Client: My target is a GIY-YIG domain-containing protein from Desulfurobacterium: MNFPESKGTYILVFSLQKRKLIHTRNKSFMLSEGIYSYVGSAFGAGGLKSRLNRHLKKRKKKHWHLDYVSTFRSFKPLVVYCFPEERIECYIADKFEKVFESVPDFGCSDCSCKSHLFLVNSVSEVDKIISNLPFFSFNLGG

The starting binder is a nanobody: QVQLQESGGGLVQAGGSLRLSCAASGSDISTGTAGWYRQAPGKQREFVAISRNGATGYAGSVKGRFTISRDNAKNTVYLQMNSLEPEDTAVYYCNVQLNFVQYWGQGTQVTVSA

Co-folded model of the target and the binder:
Amino acid sequence: MNFPESKGTYILVFSLQKRKLIHTRNKSFMLSEGIYSYVGSAFGAGGLKSRLNRHLKKRKKKHWHLDYVSTFRSFKPLVVYCFPEERIECYIADKFEKVFESVPDFGCSDCSCKSHLFLVNSVSEVDKIISNLPFFSFNLGG
Amino acid sequence: QVQLQESGGGLVQAGGSLRLSCAASGSDISTGTAGWYRQAPGKQREFVAISRNGATGYAGSVKGRFTISRDNAKNTVYLQMNSLEPEDTAVYYCNVQLNFVQYWGQGTQVTVSA
């Protein structure tokens, strides 16, 4: 996928078509089936393009919490929003926390946010919440 | 289909200004996301500016010096570049995203001499 090569913040919206129990190195998560929104950042060497293309791969060594979800067959990516050179991960997570059920402690070990993974009702509801921000969007599934 | 044509590049001395234009044809781009990218020889293409629905964003290296704008009546995107530095030397590419499809111009060369 030809995501921006720059650094920045991203939102990955995906469906999980079966309930899954996730065991990471130090935490467990029970994820119901549904549509999820994950808020992340890519300020390392590879930027948004490298990080997002890695999240779309099924075979990978697991480093992040999302890696334990994105490797499931029932994981279906829907859309990505990219915010080039913006450090708004926690700003977006705070907006989502006010309206969506969150998966506590997911993806937020290095910040004060409650979570970076949210159970959402639809892609359009995510789009509405972020509509006043400048972003590129990428359709990953129908 | 959307076709994008950049213009306004050229040679300028450090401290000078240029205005790049990106004229779109084929479809109205007013509801799309517009952006500018640049690529210096031997370097990766880098983000410069983005405009969507009245909101704008800039790379840190150009913030305060460059301004992205749009004229929807002319179906055109602009990049005003002020206080140019030799490090701004690159091919500048216009990008438009409309209905999840990305369109790119051919690029216009900007050269900033010391």

With each chain numbered sequentially, how does it sit?

Consultant: It lies along target residues 131–139. Binder Thr33, Arg52 and Gln97 hydrogen-bond to that stretch's backbone, while Ile50 and Phe100 pack against it. Binder Phe47 meets target Pro84 and Glu85. All structures and binding changes here are computed, and none is confirmed by measurement.

Client: Binder Ile50 touches target Pro84, Pro134, Phe135 and Phe136, while binder Thr56 grazes Pro134. Does I50M/T56K reduce affinity?

Consultant: Yes, predicted affinity decreases. Both new residues keep the same partners, so the contacts don't explain the loss.

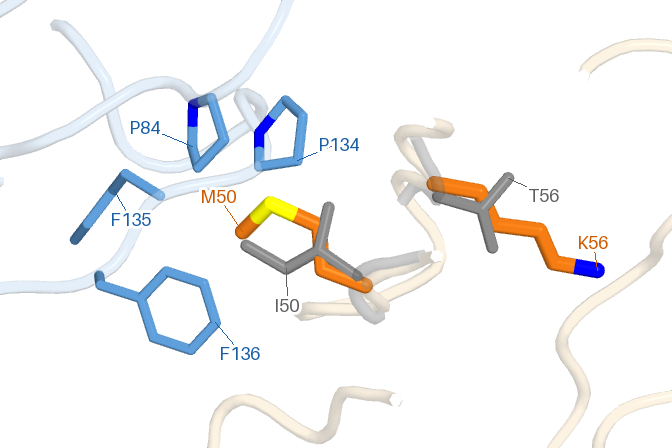
I50M/T56K near target Pro84 and Pro134–Phe136, with old side chains gray, new ones orange and target residues blue. Dashes in these pictures mark polar contacts in a single prediction; a bond that most other predictions lack is treated as absent in the text.

Client: Binder Thr33 bonds to target Phe135's backbone and touches Phe136; binder Ala55 rests on target Leu133 and Pro134. Does T33V/A55K improve recognition?

Consultant: No, modelled recognition worsens. Val33 still touches Phe136 but loses the hydrogen bond, and Lys55 meets target Asn132 and Pro134. Losing threonine's hydroxyl may matter, though either mutation could be responsible.

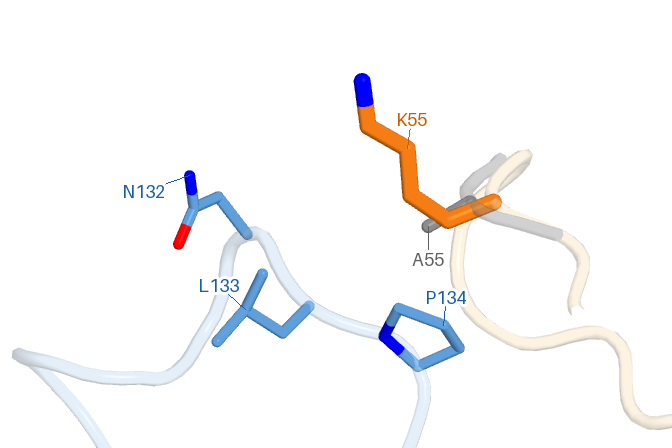
A55K beside target Asn132, Leu133 and Pro134.

Client: Is binding gained or reduced with I50D, replacing the CDR2 isoleucine among the target's prolines and phenylalanines?

Consultant: Greatly reduced, in the prediction, and no reliable pose emerges. Burying a carboxylate in that hydrophobic patch is probably costly.

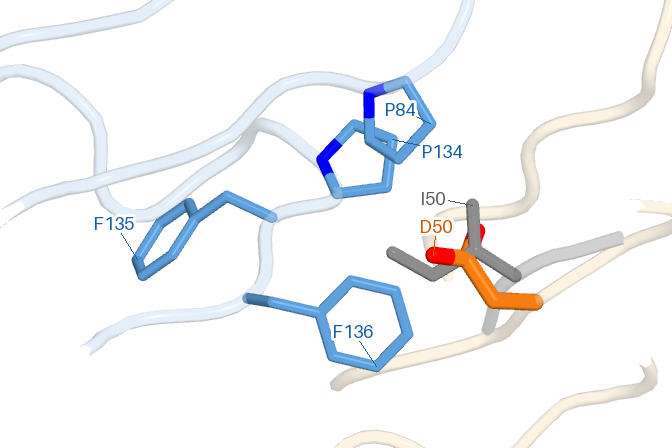
I50D overlaid on the earlier pose, near target Pro84 and Pro134–Phe136.

Client: Binder Arg52 bonds to the backbone of target Ser131 and Leu133 and lies against Phe135, with binder Ala55 on Leu133 and Pro134. What would you expect from R52Y/A55I?

Consultant: Much weaker predicted binding, with no dependable placement. Tyrosine probably cannot replace arginine's multiple hydrogen-bond donors, although isoleucine's bulk could contribute.

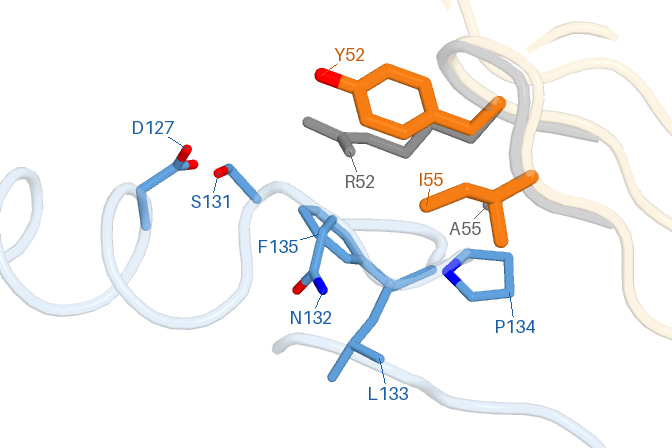
R52Y/A55I overlaid on the earlier pose, near target Ser131–Phe135.

Client: Binder Gly57 only brushes target Glu86 and Pro134, as binder Gln102 does target Phe136 and Phe138. Does G57N/Q102S improve binding?

Consultant: Yes, it is predicted to, and this becomes the best design so far. Asn57 hydrogen-bonds to target Glu86 and the backbone of Pro84, while Ser102 has no steady contact. The new bonds are a plausible cause, but neither mutation is tested alone.

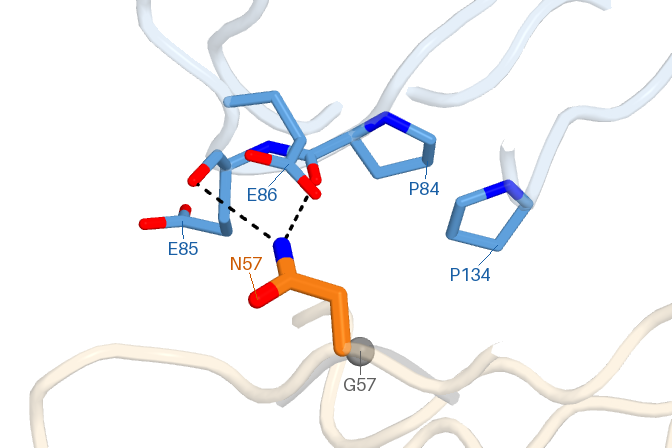
G57N beside target Pro84, Glu85 and Glu86.

Client: On that design, N57K/F100Y replaces this bonding asparagine and binder Phe100, which touches target Ser137, Phe138 and Asn139. Does it reduce affinity?

Consultant: Yes, computed affinity falls sharply. Lys57 forms a salt bridge with target Glu86 but loses the Pro84 bond, and Tyr100 trades target Phe138 for Val79. Lysine may be too long for this loop despite its complementary charge, though the two effects aren't separated.

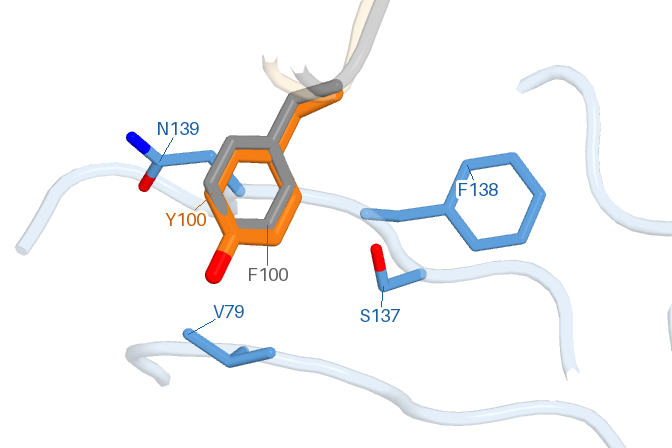
F100Y near target Val79 and Ser137–Asn139.

Client: Binder Gln97 packs against target Phe136 and Ser137, bonding to the latter's backbone. Does N57K/Q97V, which also replaces the asparagine bonded to target Pro84 and Glu86, improve recognition?

Consultant: No, predicted recognition is far worse, and the binding geometry is uncertain. Removing hydrogen-bonding amides from both CDR2 and CDR3 may loosen two anchors at once.

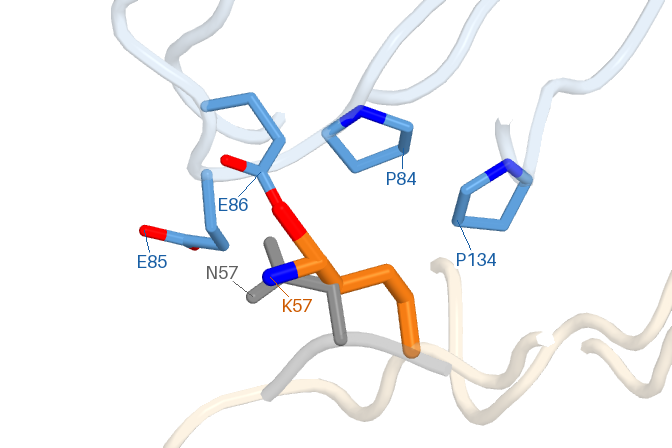
N57K near target Pro84, Glu85 and Glu86.

Client: Binder Gly35 skims target Phe136, and binder Arg52 holds target Ser131 and Phe135. Is binding gained or reduced with G35D/R52E?

Consultant: Heavily reduced, as modelled, without a convincing pose. Glutamate cannot donate arginine's hydrogen bonds, and aspartate may crowd Phe136 with a charge. Either could suffice.

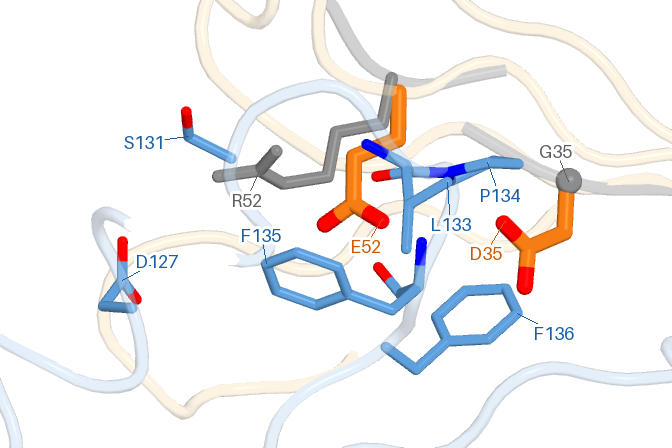
G35D/R52E overlaid on the earlier pose, near target Ser131, Phe135 and Phe136.

Client: What would you expect from R52K alone, at that same contact with target Ser131 and Phe135?

Consultant: Much weaker binding is predicted. Lys52 lies against target Pro134 and Phe135, and binder Phe47 gains target Phe136, but the Ser131 bond is gone. This suggests the site needs arginine's guanidinium group, beyond its positive charge.

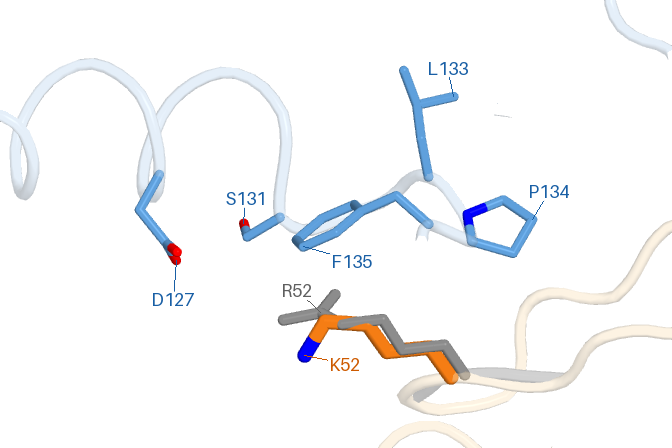
R52K near target Ser131, Pro134 and Phe135.

Client: Binder Asn53 hardly reaches target Ser131, while binder Phe100 covers target Ser137–Asn139. Does N53Y/F100Y improve binding?

Consultant: No, it is predicted to be roughly neutral and isn't kept. Tyr53 makes no lasting contact, Tyr100 keeps phenylalanine's partners, and binder Arg52 adds target Pro134. That points toward Lys57 as the problem in N57K/F100Y.

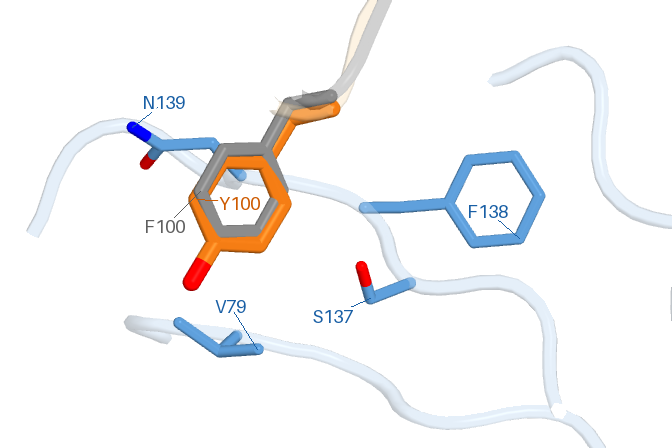
F100Y beside target Ser137, Phe138 and Asn139.

Client: Does F100R, removing the ring that covers target Ser137–Asn139, reduce affinity?

Consultant: No, predicted affinity increases, making this the best design so far. Arg100 keeps those contacts, touches target Val79, hydrogen-bonds to Tyr81 and forms a salt bridge with Asp127. Its long chain apparently preserves packing while its tip reaches polar partners. Elsewhere, binder Phe47 gains target Phe136, binder Asn53 bonds to target Ser131's backbone, and binder Gly60's backbone bonds to target Glu85.

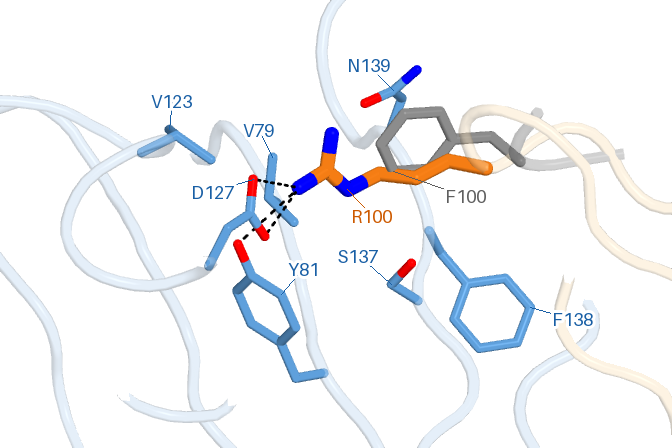
F100R among target Val79, Tyr81, Asp127 and Ser137–Asn139.

Client: With binder Asn53 now bonded to target Ser131, and binder Ser102 grazing target Phe138, does N53Y/S102V improve recognition?

Consultant: No, computed recognition worsens greatly. Tyr53 loses the bond, Val102 still only grazes Phe138, and binder Arg100 loses its Phe138 contact. N53Y may cost more now that there is a bond to break, but S102V could also be responsible.

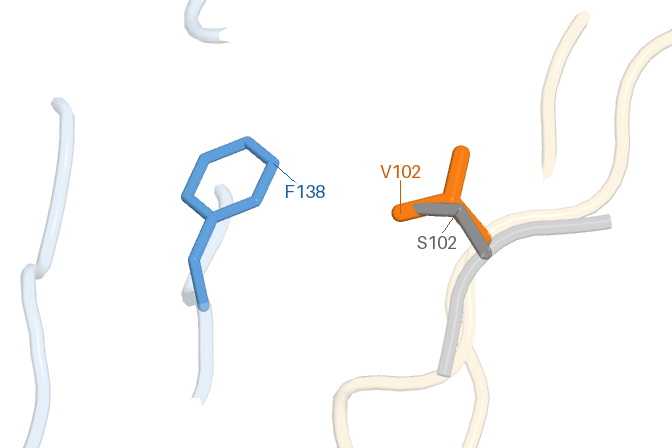
S102V beside target Phe138.

Client: Binder Asn57 now bonds to the backbone of target Pro84 and Glu85 and touches Glu86; binder Tyr58 just brushes Glu85. What should N57T/Y58F do to binding?

Consultant: Probably nothing, by the prediction, so it isn't kept. Thr57 packs against Glu85 and Glu86 and hydrogen-bonds to Glu86, Phe58 stays peripheral, and binder Phe47 gains target Ser6. These contacts may offset losing the backbone bonds of binder positions 57 and 60.

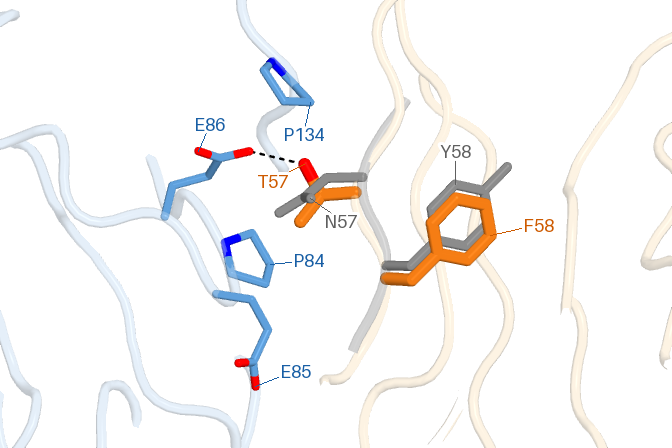
N57T/Y58F near target Pro84, Glu85 and Glu86.

Client: Binder Ala55 rests on target Pro134. Does A55T improve binding?

Consultant: No, modelled binding is about the same, and alanine stays. Thr55 touches the same proline, so its extra atoms seem to add little.

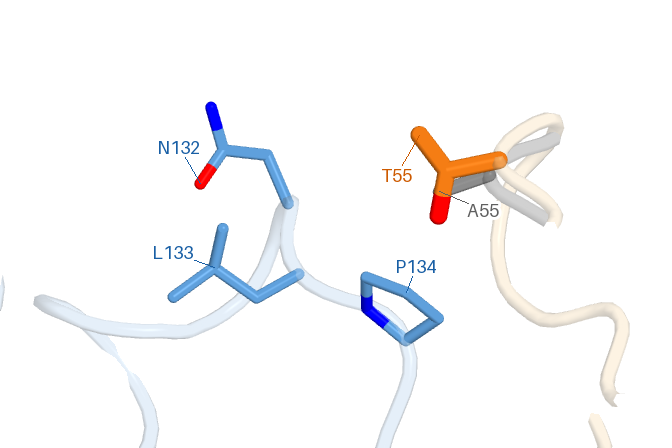
A55T beside target Asn132, Leu133 and Pro134.

Client: Does G35E, at the CDR1 glycine skimming target Phe136, reduce affinity?

Consultant: Yes, predicted affinity drops steeply, and no trustworthy pose remains. As with the aspartate variant, there may be no room for an acidic side chain beside that ring. Size and charge can't be told apart here.

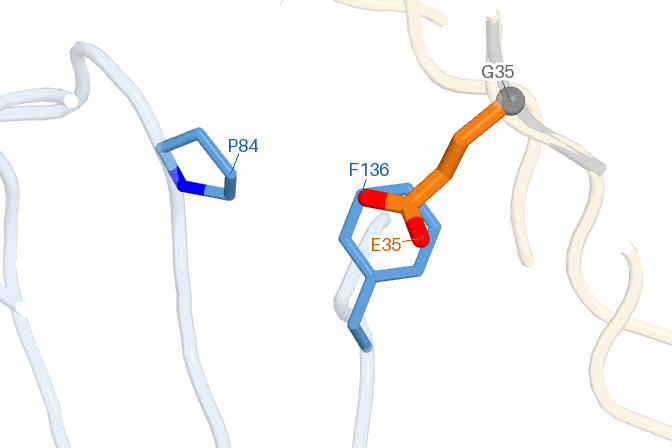
G35E overlaid on the earlier pose, near target Pro84 and Phe136.

Client: Which design is best overall?

Consultant: The one carrying G57N/F100R/Q102S, predicted to bind far better than the start, with a confidently modelled interface: QVQLQESGGGLVQAGGSLRLSCAASGSDISTGTAGWYRQAPGKQREFVAISRNGATNYAGSVKGRFTISRDNAKNTVYLQMNSLEPEDTAVYYCNVQLNRVSYWGQGTQVTVSA

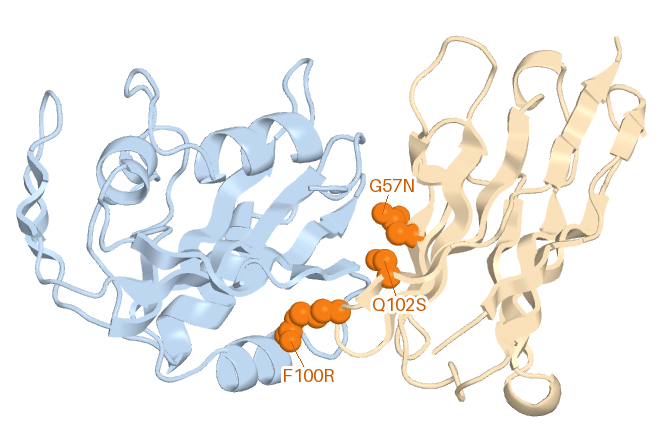
The final complex, with the target pale blue, the binder pale orange and side chains differing from the start as orange spheres.

Client: What does this target want from a binder?

Consultant: The predictions favor a hydrophobic center ringed by hydrogen bonds. Binder Tyr37, Phe47 and Ile50 cover the patch around target Phe136, while binder Thr33, Arg52, Asn53 and Gln97 bond to the target's backbone. Of those four, the evidence is clearest for Arg52, where even lysine falls well short. Binder position 57 seems to suit a short polar residue, asparagine or threonine, and position 100 an arginine reaching target Tyr81 and Asp127. The predictions argue against acidic residues at binder positions 35 and 50 and, less certainly, against lysine at 57 or trading the backbone-bonding side chains for hydrophobic ones.